Student: The target is a thiamine phosphate synthase/TenI domain-containing protein from Eubacteriales: MYENMIAITNRHLCDEFSYFEQLQFIASLHPKAIVLREKDLSPEEYAELAGKAIEICNNENVMLILHNFYDVAIKCNHPFIHLPLHILSELDKQKGSFFKIKGTSVHSVEDMLLAKKLGADYAFAGNIYETDCKKGLAGRGLDFLKSVVEIADFPVYAIGGITAARMPEILQAGAAGGCMMSGFMKMTP

The starting minibinder is: MTLEELLARDERNFAVQAEFLGGLSEPQLESDSPEELAAFRARLRRRVRDYRAFDDARQEAYRRAFQ

Predicted starting complex, target first:
Amino acid sequence: MYENMIAITNRHLCDEFSYFEQLQFIASLHPKAIVLREKDLSPEEYAELAGKAIEICNNENVMLILHNFYDVAIKCNHPFIHLPLHILSELDKQKGSFFKIKGTSVHSVEDMLLAKKLGADYAFAGNIYETDCKKGLAGRGLDFLKSVVEIADFPVYAIGGITAARMPEILQAGAAGGCMMSGFMKMTP
Amino acid sequence: MTLEELLARDERNFAVQAEFLGGLSEPQLESDSPEELAAFRARLRRRVRDYRAFDDARQEAYRRAFQ
Repeated sequence: MYENMIAITNRHLCDEFSYFEQLQFIASLHPKAIVLREKDLSPEEYAELAGKAIEICNNENVMLILHNFYDVAIKCNHPFIHLPLHILSELDKQKGSFFKIKGTSVHSVEDMLLAKKLGADYAFAGNIYETDCKKGLAGRGLDFLKSVVEIADFPVYAIGGITAARMPEILQAGAAGGCMMSGFMKMTP
Repeated sequence: MTLEELLARDERNFAVQAEFLGGLSEPQLESDSPEELAAFRARLRRRVRDYRAFDDARQEAYRRAFQ
């Protein structure tokens, strides 16, 4: 059911479960991948979280991608990272060579061209739909998604306002899948 | 966890991760150039091979730890 969806974590969105119970539940659904996005932690706090997430995902055979904290990923010997485009552009070549998968996020065709130049292996393109964050702030839409997919030489996952009901049109646009944050983080059995 | 269970788990994880790497190539090949397609496929095969080598080293480390 979720094989073409990527879960993006945010520990502040958990409802009934503790964070690791929620992560375990998400992993049991076998999404395409889980991105461990916890932006407001220290590197030491993120490393502790990552160690537990690695074990959960290894036990469930789910692809885990770490986020932002590339030095933590290197120390954990975990060669899968997702970086904002500006961090990817600043990543020195030696550290970059450790990673077997480097993902990024794009918000324009120009961002995608840079992502290709920087050697990204996949990208999130968004926001596609209006989210609940601001009324009247429209998503960039399916035409944006199509324009990015057309020039990509790697998979593009749609992000921003993604739901299961919207997956057919996202896939029709040529995306490899979609990403959800609150849709996974607030999910209960 | 026994060594056998750990190695089996790790092989299943490699399969999922290699499929993720393989899927990175599929949806977006719109080139009509045979040379560009061949170069892209060669690059992909190299990446999967490099990851297999990484994983083999990790499995060997497990075997050493369980002696």

Tutor: All structures and binding effects here are predictions, not experimental findings.

Student: The first candidate is P27L, at a helix 2 proline with no steady target contact. Is it expected to keep, gain or lose binding?

Tutor: Likely to lose binding, so the start remains the baseline, our best design so far. The variant cannot be placed reliably, and the contacts don't explain why.

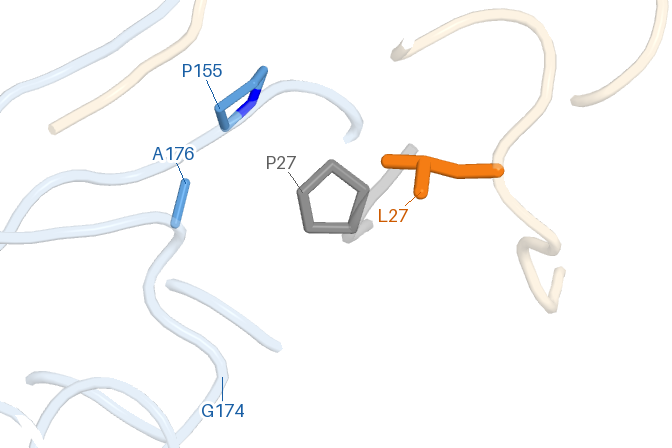
P27L on the earlier pose, with the old side chain gray, the new one orange and target Pro155, Gly174 and Ala176 blue. Each close-up shows one of several predicted models, with close polar atoms joined by dashes; the description keeps to bonds found in a majority of the models.

Student: Binder Gln17, in helix 1, rests against target Met63 and Phe80. Is predicted binding lower or higher after Q17I?

Tutor: Much lower, with no dependable pose. Isoleucine is hydrophobic like those partners, but branches near the backbone and may lack glutamine's reach.

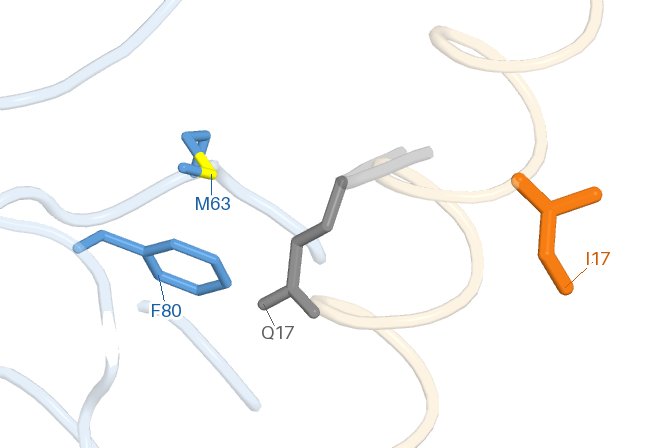
Q17I on the earlier pose, beside target Met63 and Phe80.

Student: Binder Asp50, in helix 3, only grazes target Lys100. Does D50E improve affinity?

Tutor: Yes, predicted affinity improves greatly, making this the baseline. Glu50 still only grazes Lys100, so contacts don't explain the gain. Glutamate's greater preference for helices may contribute.

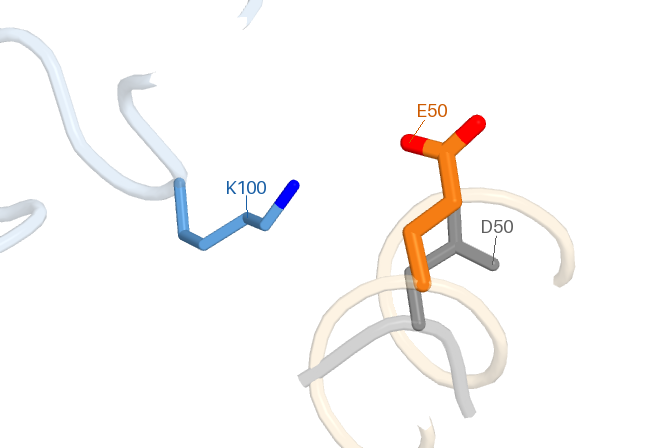
D50E beside target Lys100.

Student: Binder Asn13, in helix 1, hydrogen-bonds to target Asn61 and the backbone of Asn58. Should N13T keep, gain or lose binding?

Tutor: It is likely to lose heavily. No convincing pose emerges, perhaps because the shorter threonine cannot bridge both partners.

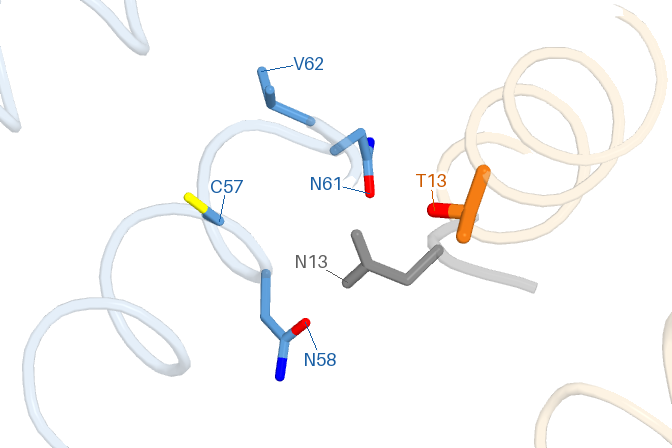
N13T near target Asn58 and Asn61.

Student: In the baseline, binder Val16 touches target Asn61 and Met63, while Pro27 now meets target Asp153, Phe154 and Pro155. Is binding lower or higher after V16F/P27I?

Tutor: Far lower, by prediction. The binder sits differently, with Phe16 against target Ile54 and Cys76, and Ile27 without a steady partner. The ring may not fit the original site, but neither swap can be blamed alone.

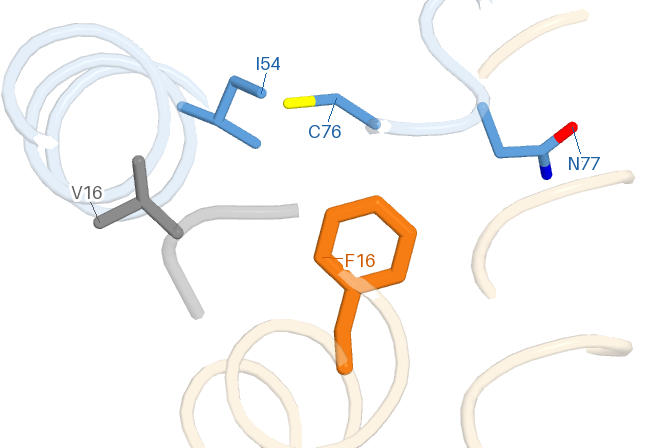
V16F near target Ile54 and Cys76, with the old binder laid onto the new pose.

Student: Binder Arg9 forms a salt bridge with target Glu55, touches Asn58 and hydrogen-bonds to Asn59. Does R9K/P27W, which also replaces that proline, improve affinity?

Tutor: No, modelled affinity drops sharply and the placement is uncertain. Lysine may not reproduce arginine's bonds, or tryptophan may crowd the target loop.

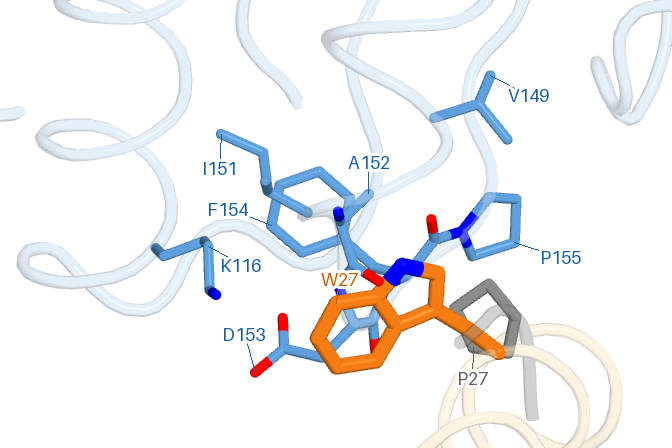
P27W on the earlier pose, near target Asp153, Phe154 and Pro155.

Student: What is expected of N13D, at the binder's link to target Asn58 and Asn61?

Tutor: A large predicted loss of binding, with no reliable pose. Aspartate has asparagine's shape but cannot donate a hydrogen bond to a backbone carbonyl, which suggests the amide matters.

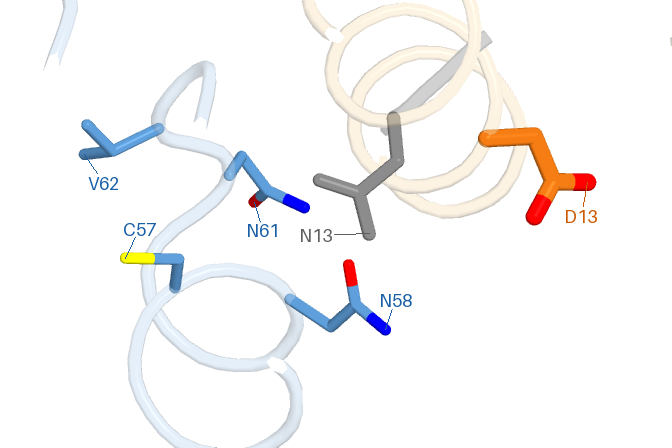
N13D on the earlier pose, near target Asn58 and Asn61.

Student: N13Y/L21Y replaces that same asparagine and binder Leu21, which touches target Ile101. Is binding lower or higher?

Tutor: Much lower in the prediction, which finds no settled arrangement. Lost hydrogen bonds or excess bulk could be responsible; the swaps aren't separated.

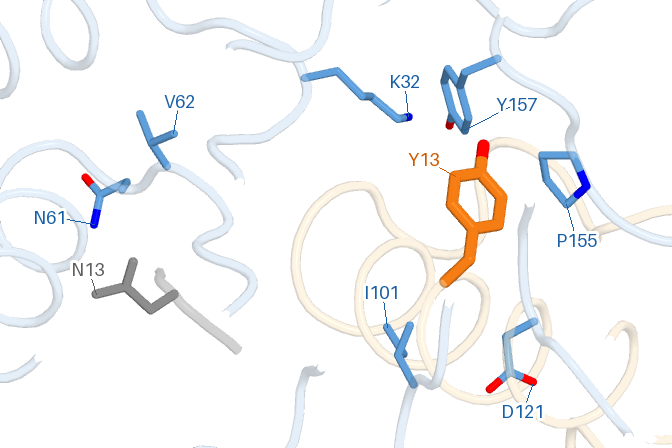
N13Y on the earlier pose, with target residues including Asn61 and Val62.

Student: Does P27F improve affinity, given the proline's contacts with target Asp153, Phe154 and Pro155?

Tutor: No, computed affinity is about steady, and the baseline stays. Phe27 lies against target Pro155 and Ala176, apparently trading one set of contacts for a comparable one.

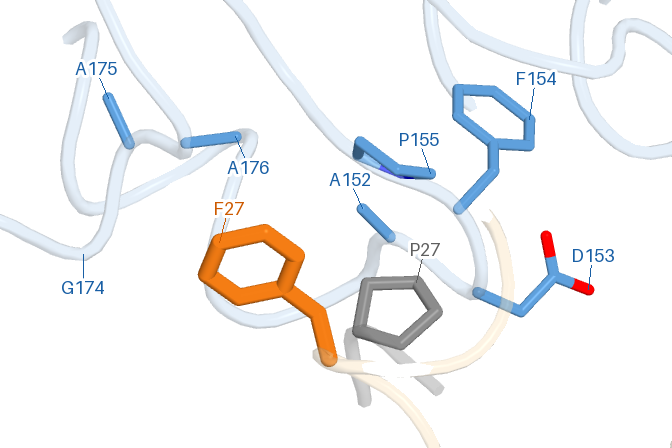
P27F near target Pro155 and Ala176.

Student: Binder Leu29, in helix 2, has no lasting target contact. Should L29D keep, gain or lose binding?

Tutor: It is expected to lose a great deal, and its pose is unresolved. Target contacts offer no explanation; leucine may support the binder's own fold.

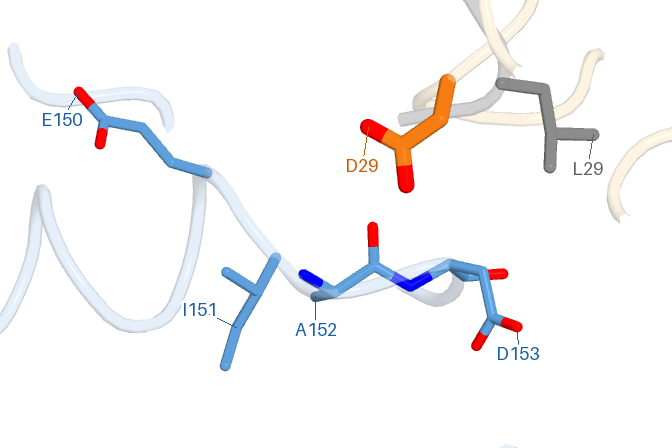
L29D on the earlier pose, near target Glu150 and Asp153.

Student: Is binding lower or higher after V16Y, where the binder's valine meets target Asn61 and Met63?

Tutor: Predicted binding is far lower, with no trustworthy placement. Together with the Phe16 candidate, this suggests little room for a ring here.

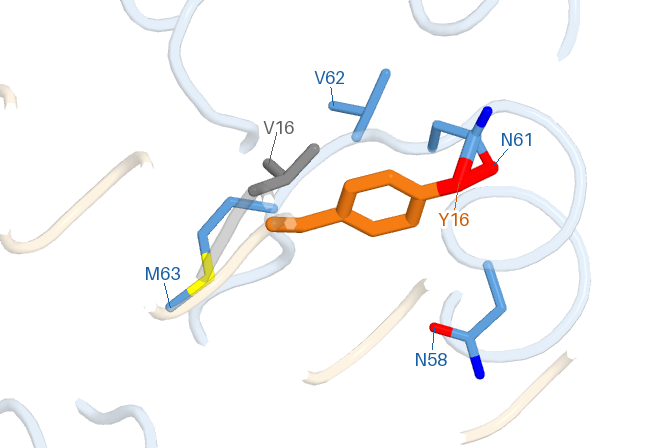
V16Y beside target Asn61 and Met63.

Student: Binder Arg47, in helix 3, forms a salt bridge with target Asp121. Does R47K improve affinity?

Tutor: No, modelled affinity is essentially unchanged, so the baseline keeps arginine. Lysine preserves the bridge and hydrogen-bonds to the backbone of target Lys100. Either positive residue seems to serve.

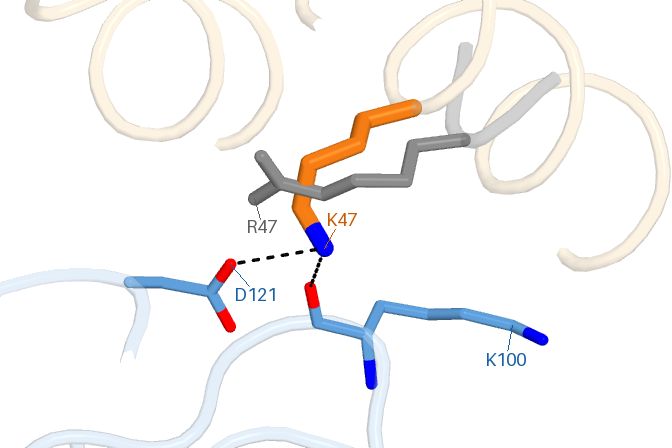
R47K with target Lys100 and Asp121.

Student: Binder Asp32 sits in a loop without a steady target partner. Is D32R expected to keep, gain or lose binding?

Tutor: Likely to gain a lot, and it joins D50E in the baseline. Arg32 hydrogen-bonds to the backbones of target Val149, Glu150 and Ala152. Its long, positive side chain probably suits carbonyls exposed at that helix end. Binder Phe20, Leu21 and Leu24 also gain contacts with target Tyr157, Asp121 and Phe154, respectively, while Val16 loses target Asn61.

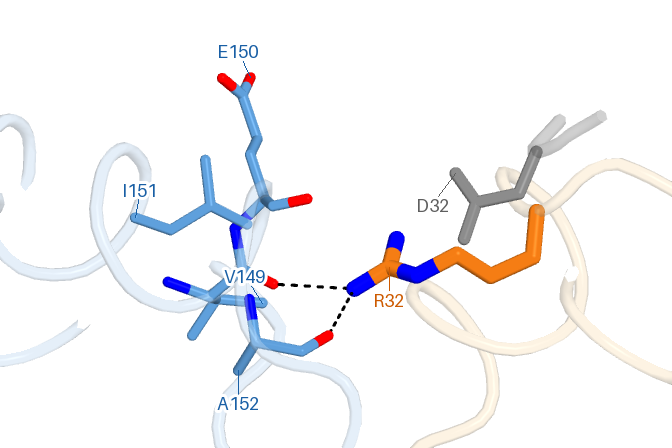
D32R near target Val149, Glu150 and Ala152, with the old binder laid onto the new pose.

Student: Binder Phe20, in helix 1, nestles among target Lys32, Met63, Ile65, Ile101, Tyr122 and Tyr157. Is binding lower or higher after F20M?

Tutor: It is predicted to be much lower, and no firm pose is found. Flexible methionine probably fills this largely hydrophobic pocket less well than the broad ring.

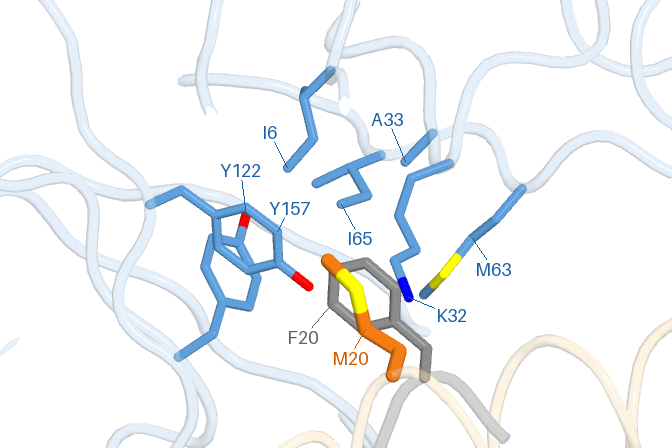
F20M among target Met63, Ile65, Tyr122 and Tyr157.

Student: Binder Arg47 now bonds to target Asp121 and the Lys100 backbone, close to the similarly charged Lys102. Binder Tyr51 leans on target Phe80 and Lys100. Does R47K/Y51L improve affinity?

Tutor: Yes, predicted affinity improves, and both swaps enter the baseline. Both positions keep their partners, while binder Val16 gains contact with target Asn61 and Met63. R47K alone was neutral, hinting at a benefit from leucine, but that was on another baseline, so the credit remains uncertain.

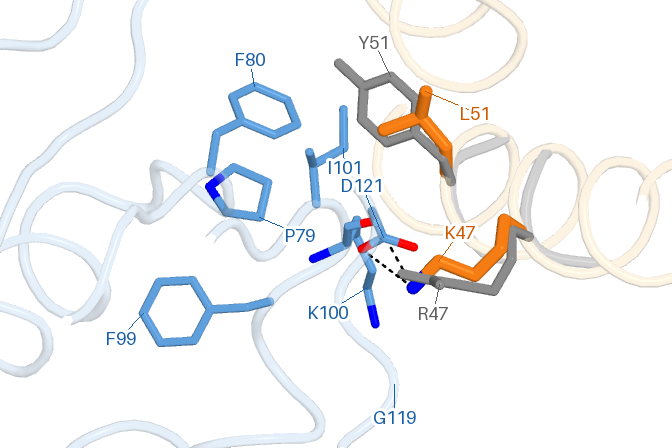
R47K/Y51L with target Phe80, Lys100 and Asp121.

Student: Which candidate is best overall?

Tutor: D32R/R47K/D50E/Y51L, predicted to bind far better than the start: MTLEELLARDERNFAVQAEFLGGLSEPQLESRSPEELAAFRARLRRKVRELRAFDDARQEAYRRAFQ

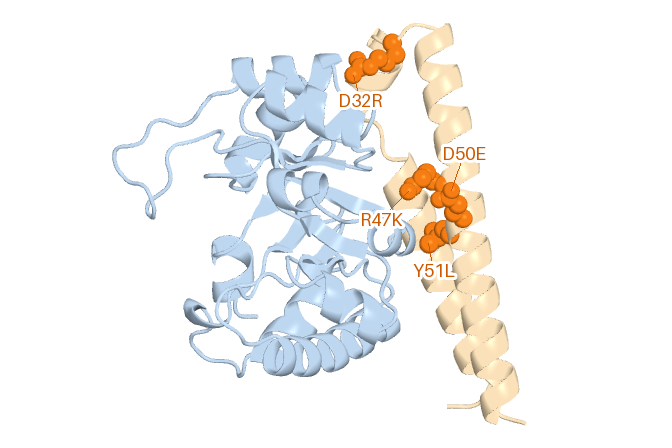
The final complex, with the target pale blue, the binder pale orange and side chains differing from the start as orange spheres.

Student: What does this target want from a binder?

Tutor: In helix 1, the predictions favor phenylalanine at 20 for the hydrophobic pocket, asparagine's amide at 13, compact valine at 16 and glutamine at 17. Binder Arg9 and Leu21 also make contacts, though neither is varied alone.

Elsewhere they favor arginine at 32 to reach the target backbone, a positive charge at 47 facing target Asp121, glutamate at 50, and a hydrophobic side chain at 51 against target Phe80. Position 27 accepts proline or phenylalanine. They disfavor rings at 16, replacing Asn13, isoleucine at 17, methionine at 20, leucine at 27 and aspartate at 29.